Designing a nanobody against an ABM domain-containing protein

The target is a bacterial ABM domain-containing protein: MFEPIQIPGNHVMLYNVAKLKPGYTVEDAELALGEMCEVVKETYPEFYGGLVYQSAGFVSEEGSVDPSSQPEGEDHLAILTFWESFEAHERSHADEAFRDKFSVLLEYCSDTYEIGYNLLWQGQKH

The starting nanobody, numbered sequentially along its chain like the target: QVQLQESGGGLVQAGGSLRLSCTVSGRTFNTKALGWFRQAAGKGREFVAAMEWPDGTTYHTDSVKGRFTISKDSAKNTMYLQMNSLKPEDTAVYYCAHGVGWPWVDDPRMYLNWGQGTQVTVSS

The predicted pose of the binder on its target:
Amino acid sequence: MFEPIQIPGNHVMLYNVAKLKPGYTVEDAELALGEMCEVVKETYPEFYGGLVYQSAGFVSEEGSVDPSSQPEGEDHLAILTFWESFEAHERSHADEAFRDKFSVLLEYCSDTYEIGYNLLWQGQKH
Amino acid sequence: QVQLQESGGGLVQAGGSLRLSCTVSGRTFNTKALGWFRQAAGKGREFVAAMEWPDGTTYHTDSVKGRFTISKDSAKNTMYLQMNSLKPEDTAVYYCAHGVGWPWVDDPRMYLNWGQGTQVTVSS
Repeated sequence: MFEPIQIPGNHVMLYNVAKLKPGYTVEDAELALGEMCEVVKETYPEFYGGLVYQSAGFVSEEGSVDPSSQPEGEDHLAILTFWESFEAHERSHADEAFRDKFSVLLEYCSDTYEIGYNLLWQGQKH
Repeated sequence: QVQLQESGGGLVQAGGSLRLSCTVSGRTFNTKALGWFRQAAGKGREFVAAMEWPDGTTYHTDSVKGRFTISKDSAKNTMYLQMNSLKPEDTAVYYCAHGVGWPWVDDPRMYLNWGQGTQVTVSS
């Protein structure tokens, strides 16, 4: 049975990329990510939820994914979070408990990136 | 990995000036902030100044406001710290670092990559 994937229409998305240091794996970072998620989930009702994806490699012209196409040291996570507003997300960033957990994640990271998006529309296969 | 190289340190008399440089190399998704920290003998790292890279917003610790100016040359991937009216208490190893930016520009735990440091010595 297909259920629609629904994000409330007034929600924004924060898109994060966290590049792992050489020698670290997704498993090394997952505990820290879970602890960060618990802080926002327990404290911020404006936090709707999130998704975490691991990089899989470049997509060929034929649409195939080849994990070996990713250069060494390019392993990274895509972290998508959904919030009632950018302001609520900014308040969570000023939270000291969040900062403490984020500092643990950063020990595994060589680079990070964050940008916000507004929802334009969503649809489902009928 | 992002790599950072400081230069421009040295010995200077009190009241004098130095300009530190931090050259950034290596692949990055997006540089959010570059910062200057200093460490005097026997002390922890102290925040000096930072710049948010995209828009050039600058921050300074109170003890250096009006004396130190942070700037960048995006074509050279280089950040500068102009240090004027130097005092003996400015003596330290100065480090540049790459970090996540606001609101934690002054927290060294929020900086991912660090340079090797350059010594600044201010004589009386």

All structures and binding outcomes here are computed predictions, not measurements.

1. What does F29K/W104Y/R109E do to the starting nanobody? It comes out far behind in the prediction, with no reliable placement on the target. Originally, Phe29 in CDR1 rests against the target's Val17, Lys19, His76 and Asp111. In CDR3, Trp104 lies among the target's His93, Phe98, Arg99 and Phe102, and Arg109 forms a salt bridge with its Asp100. Losing ring surface and setting glutamate beside an aspartate could both hurt.

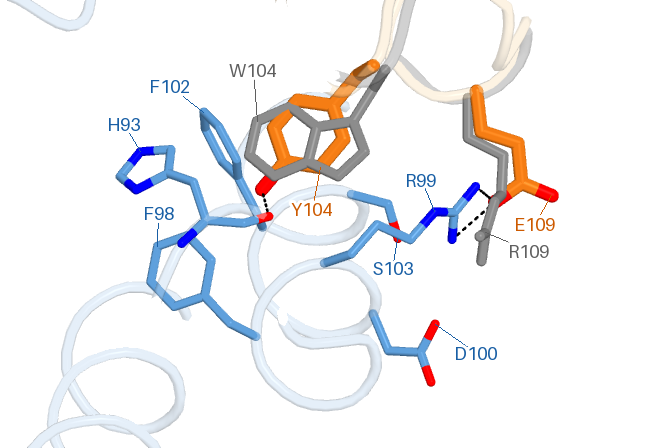
W104Y and R109E near the target's His93, Arg99, Asp100 and Phe102, with old side chains gray, new ones orange and target residues blue. Here and below, any dashes link polar atoms that lie close in one sampled model; a bond that most other predictions lack is treated as absent in the text.

2. How does K32Q/P103V/M110L fare? The modelled interaction gets stronger, and this becomes the parent sequence, the base for further mutations. In CDR3, Leu110 keeps methionine's contacts with the target's Arg99 and Ser103 and adds Leu106, while Val103 meets the target's Ala94 where proline met His93. In CDR1, Gln32 gives up lysine's faint touch on the target's Glu114. The binder's Trp104 also shifts toward the target's Ala94 and Glu96, so the gain may reflect a reseated loop.

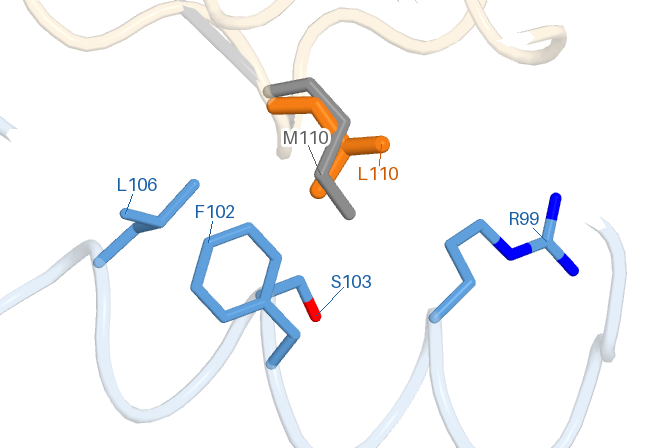
M110L beside the target's Arg99, Phe102, Ser103 and Leu106.

3. What follows from F29W/G101L? The design comes out ahead in the prediction, and both mutations are kept. The binder's Phe29, by now against the target's Tyr113, becomes a tryptophan that also reaches Ile115. In CDR3, Gly101 had no lasting contact, whereas leucine settles against the target's His93 and Phe102, plausibly covering exposed ring surface. The binder's Arg27 also gains a salt bridge to the target's Asp111. Neither mutation can claim the credit alone.

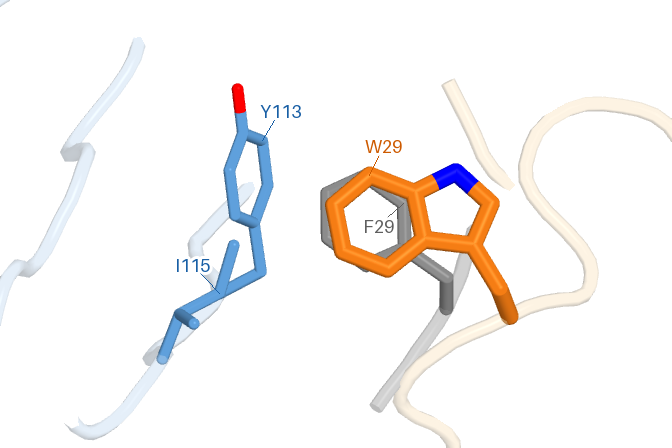
F29W with the target's Tyr113 and Ile115.

4. Where does L110M/L112F, in CDR3, leave the design? It is far inferior by the score. Met110 reaches more of the target's helical surface than leucine, adding Phe102 and Leu106. Phe112 retains leucine's contacts with the target's Leu106, Ser110 and Asp111 but loses Cys109. The bridge from the binder's Arg27 to the target's Asp111 also disappears, suggesting that the reshaped side chains disturb the wider fit.

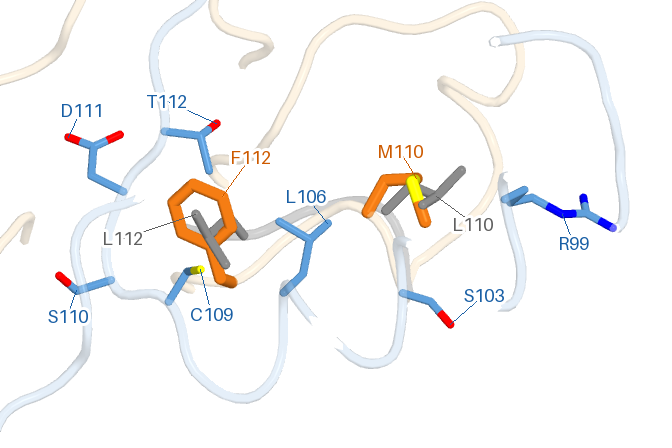
L112F and L110M near the target's Arg99, Ser103, Leu106, Cys109 and Asp111.

5. Does T31I, alone in CDR1, make a difference? Yes, the modelled interaction gets stronger, and Ile31 joins the parent sequence. Neither threonine nor isoleucine holds a lasting contact with the target, so the contacts do not explain this. An effect on loop shape is one possibility.

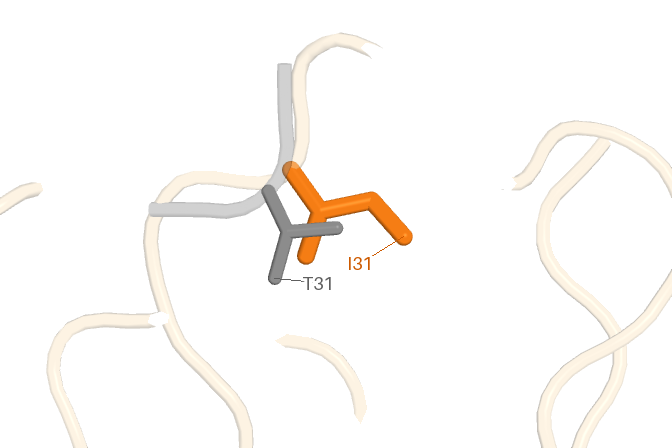
T31I, with no target residue near enough to be drawn.

6. What happens when CDR3 takes L101W/V103N/L110W? The prediction puts it behind the parent sequence. Trp101 keeps the target's His93 but loses the Phe102 contact that leucine made. Polar Asn103 sits by the target's Ala94 rather than His93, and Trp110 trades the target's Ser103 for Phe98 and Phe102. The large rings may fit this helical surface less neatly than leucines.

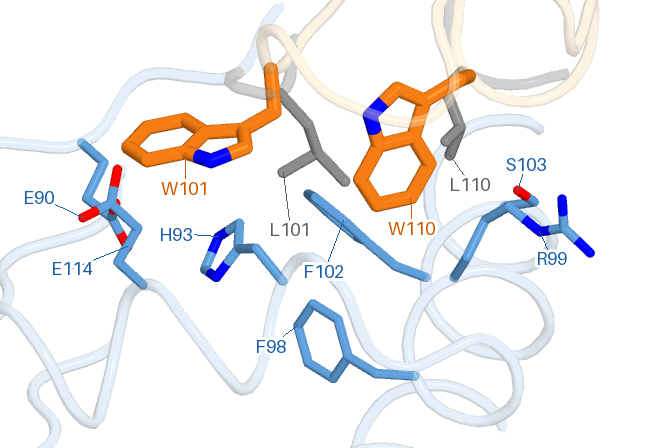
L110W and L101W near the target's His93, Phe98, Arg99, Phe102 and Ser103.

7. How does R27K/N30K/L101G compare? It is inferior by the score. In CDR1, Arg27 had bridged to the target's Asp111, hydrogen-bonded to the Thr112 backbone and leaned on Tyr113; lysine only grazes Asp111, despite its equal charge. Lys30 replaces asparagine's hydrogen bond to the target's Glu114 backbone with a Tyr113 contact, and Gly101 leaves the target's His93 and Phe102. Any of these losses could contribute.

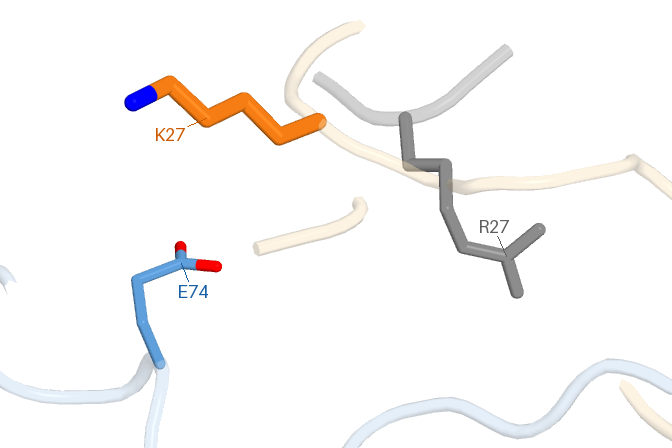
R27K and the target's Glu74, with the old binder laid onto the new pose.

8. What is the effect of N30Y/L110G? The modelled interaction gets weaker. The binder's Tyr30 lies against the target's Tyr113 and Ile115, but the bond to the Glu114 backbone goes, as does the binder's Trp29 contact with Tyr113. Without a side chain, Gly110 loses the target's Arg99 and Ser103 and only brushes Leu106. The new ring apparently cannot make up for all this.

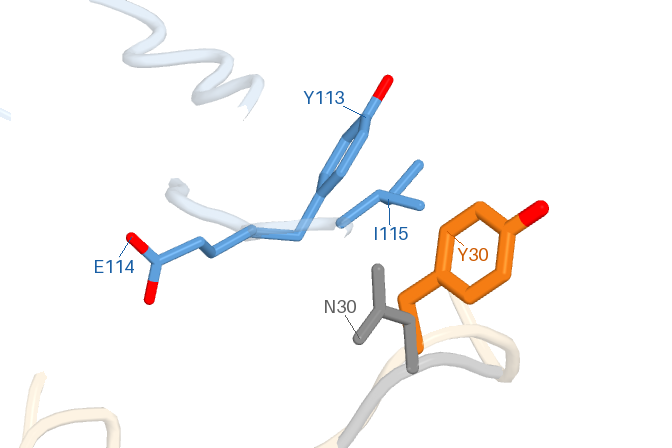
N30Y beside the target's Tyr113, Glu114 and Ile115.

9. And L110F on its own? It comes out behind in the prediction. The binder's Phe110 keeps leucine's contacts with the target's Arg99 and Ser103 and adds Phe102 and Leu106, so touching more is not enough. Since this mutation is isolated, it suggests that leucine's compact, branched shape suits the site better than a flat ring.

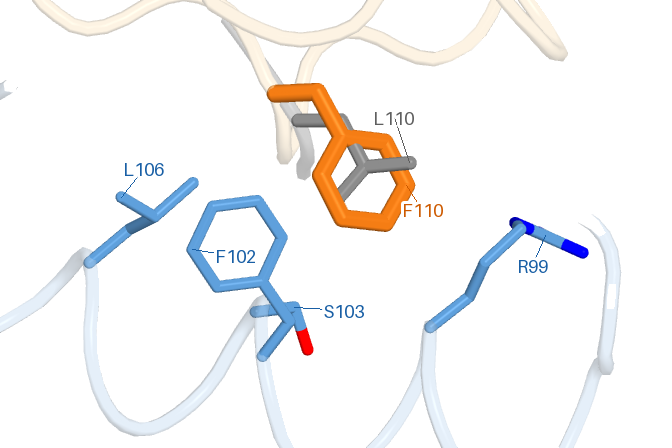
L110F with the target's Arg99, Phe102, Ser103 and Leu106.

10. What comes of R27K/W104E/R109K? The design falls far behind in the prediction, and its position on the target is uncertain. The binder's Trp104 had hydrogen-bonded to the target's His93 backbone and rested on Ala94, Glu96 and Arg99. Glutamate lacks both the ring and its hydrogen-bond donor, and might be repelled by Glu96. The lysines keep the positive charges but lack arginine's broad bonding group for the target's Asp111 and Asp100.

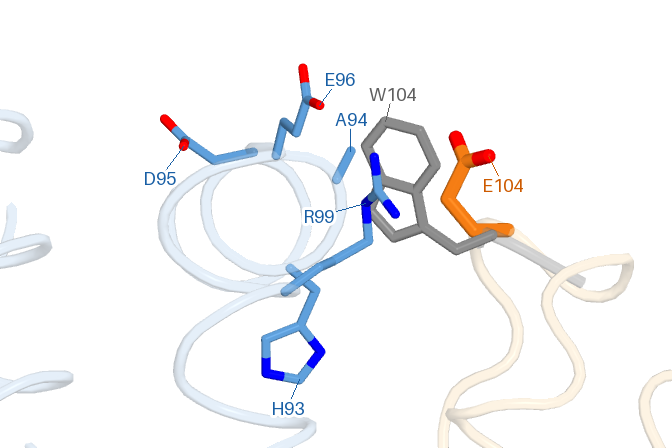
W104E near the target's His93, Ala94, Asp95, Glu96 and Arg99.

11. How does the parent sequence respond to N30Q/R109T? The modelled interaction gets much weaker. The binder's Gln30, one carbon longer than asparagine, touches the target's Tyr113 instead of bonding to the Glu114 backbone. Thr109 loses the salt bridge to the target's Asp100 and only skims Ser103 and Leu106. Removing arginine's like charge near the target's Arg99 seems poor compensation.

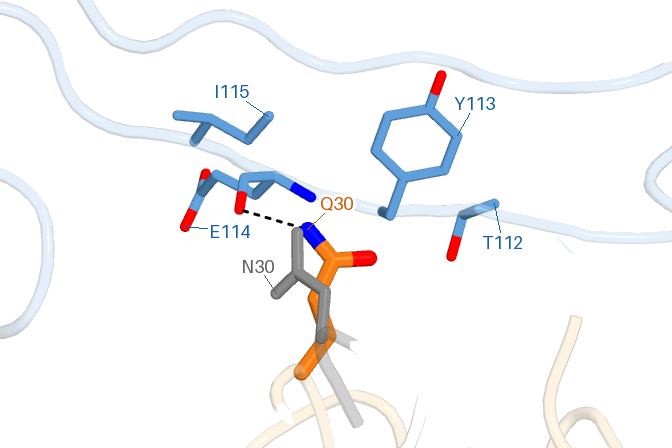
N30Q alongside the target's Thr112, Tyr113, Glu114 and Ile115.

12. What about H98T/V103A/R109V, all in CDR3? By the score, it is far inferior. Thr98 loses histidine's marginal contact with the target's Asp111 and Thr112, and Ala103 only grazes the target's His93, where valine rested. Val109 cannot bridge to the target's Asp100, and the binder's Trp104 loses its backbone bond to the target's His93. Shorter side chains probably loosen the loop's hold.

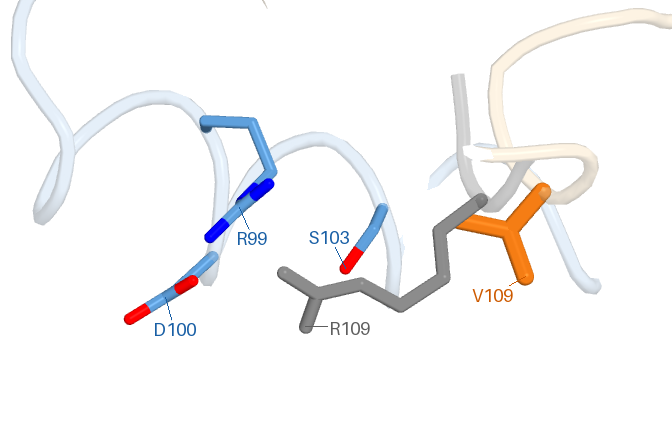
R109V near the target's Arg99, Asp100 and Ser103.

13. Where does R27H/N30I/D107T land? It lands far behind in the prediction, with no dependable binding arrangement. Histidine is shorter than the binder's Arg27 and mostly uncharged, isoleucine lacks the amide of its Asn30, and threonine cannot form the salt bridge from CDR3's Asp107 to the target's Arg99. Polar links to both strand and helix are probably lost together.

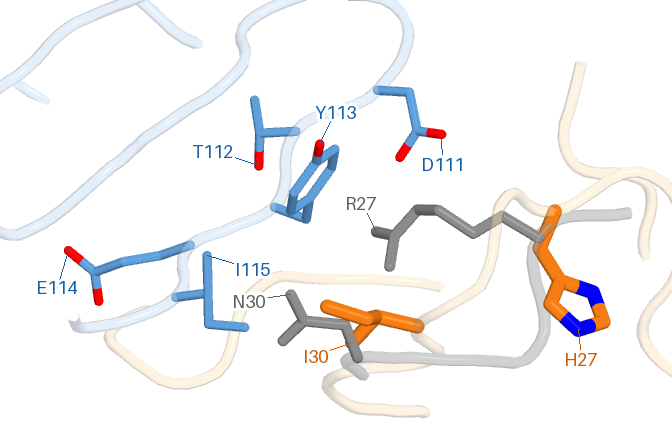
R27H and N30I by the target's strand from Asp111 to Ile115.

14. What does W29F/Q32K/L112I bring? It comes out about level in the prediction, and the parent sequence stays. The binder's Phe29 meets the target's Tyr113 as tryptophan did. Lys32 gains a salt bridge to the target's Glu114, while Ile112 keeps the target's Leu106 and Asp111 but loses Cys109 and Ser110. These effects may cancel, or each may be small.

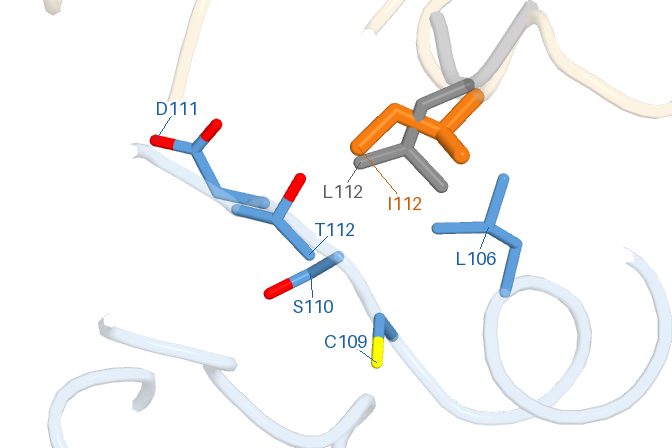
L112I near the target's Leu106, Cys109, Ser110 and Asp111.

15. How does W29F/E52R/L101F turn out? The modelled interaction gets weaker. Phe29 still meets the target's Tyr113, and position 52 in CDR2 makes no lasting contact with either charge. Phe101 adds the target's Phe98 to leucine's His93 and Phe102, but the binder's Asn30 loses its bond to the target's Glu114 backbone. The contacts do not reveal which mutation is responsible.

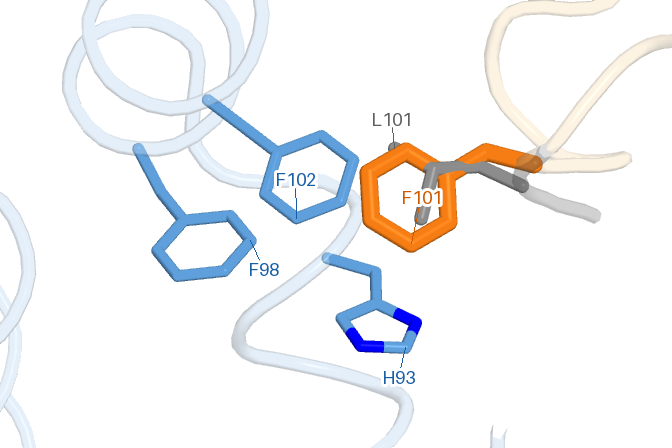
L101F among the target's His93, Phe98 and Phe102.

The best design comes from trial 5 and carries F29W/T31I/K32Q/G101L/P103V/M110L. It comes out far ahead of the start in the prediction, with a confidently modelled interface: QVQLQESGGGLVQAGGSLRLSCTVSGRTWNIQALGWFRQAAGKGREFVAAMEWPDGTTYHTDSVKGRFTISKDSAKNTMYLQMNSLKPEDTAVYYCAHGVLWVWVDDPRLYLNWGQGTQVTVSS

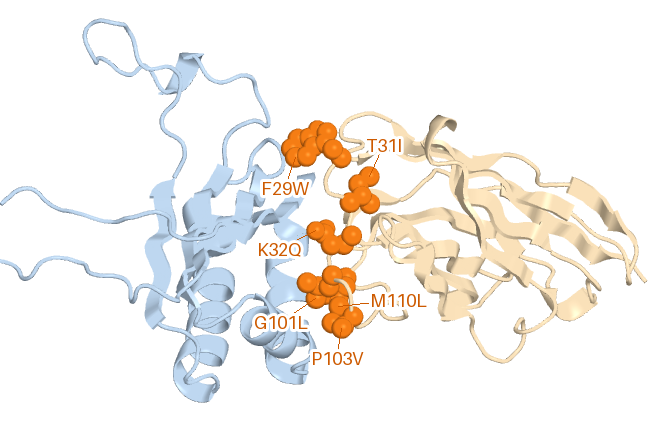
The whole final complex, with the target pale blue, the binder pale orange and side chains that differ from the start as orange spheres.

On the target's helical surface, the predictions favor moderately sized nonpolar side chains in CDR3: Val100, Leu101, Val103, Leu110 and Leu112 together cover the target's His93, Arg99, Phe102, Ser103 and Leu106. They also favor the binder's Trp104, bonded to the target's His93 backbone, and its Asp107 and Arg109, paired with the target's Arg99 and Asp100.

Along the target's strand, they favor CDR1 with Arg27 for the target's Asp111, an aromatic ring at 29 for its Tyr113, and Asn30 for its Glu114 backbone. The binder's Ile31 helps without a lasting contact.

The predictions argue against aromatic rings at binder positions 101, 110 and 112, and against replacing its Arg27, Asn30, Trp104, Asp107 or Arg109, even with similar residues. Only T31I and L110F are tested alone, so the other preferences are inferred from combinations.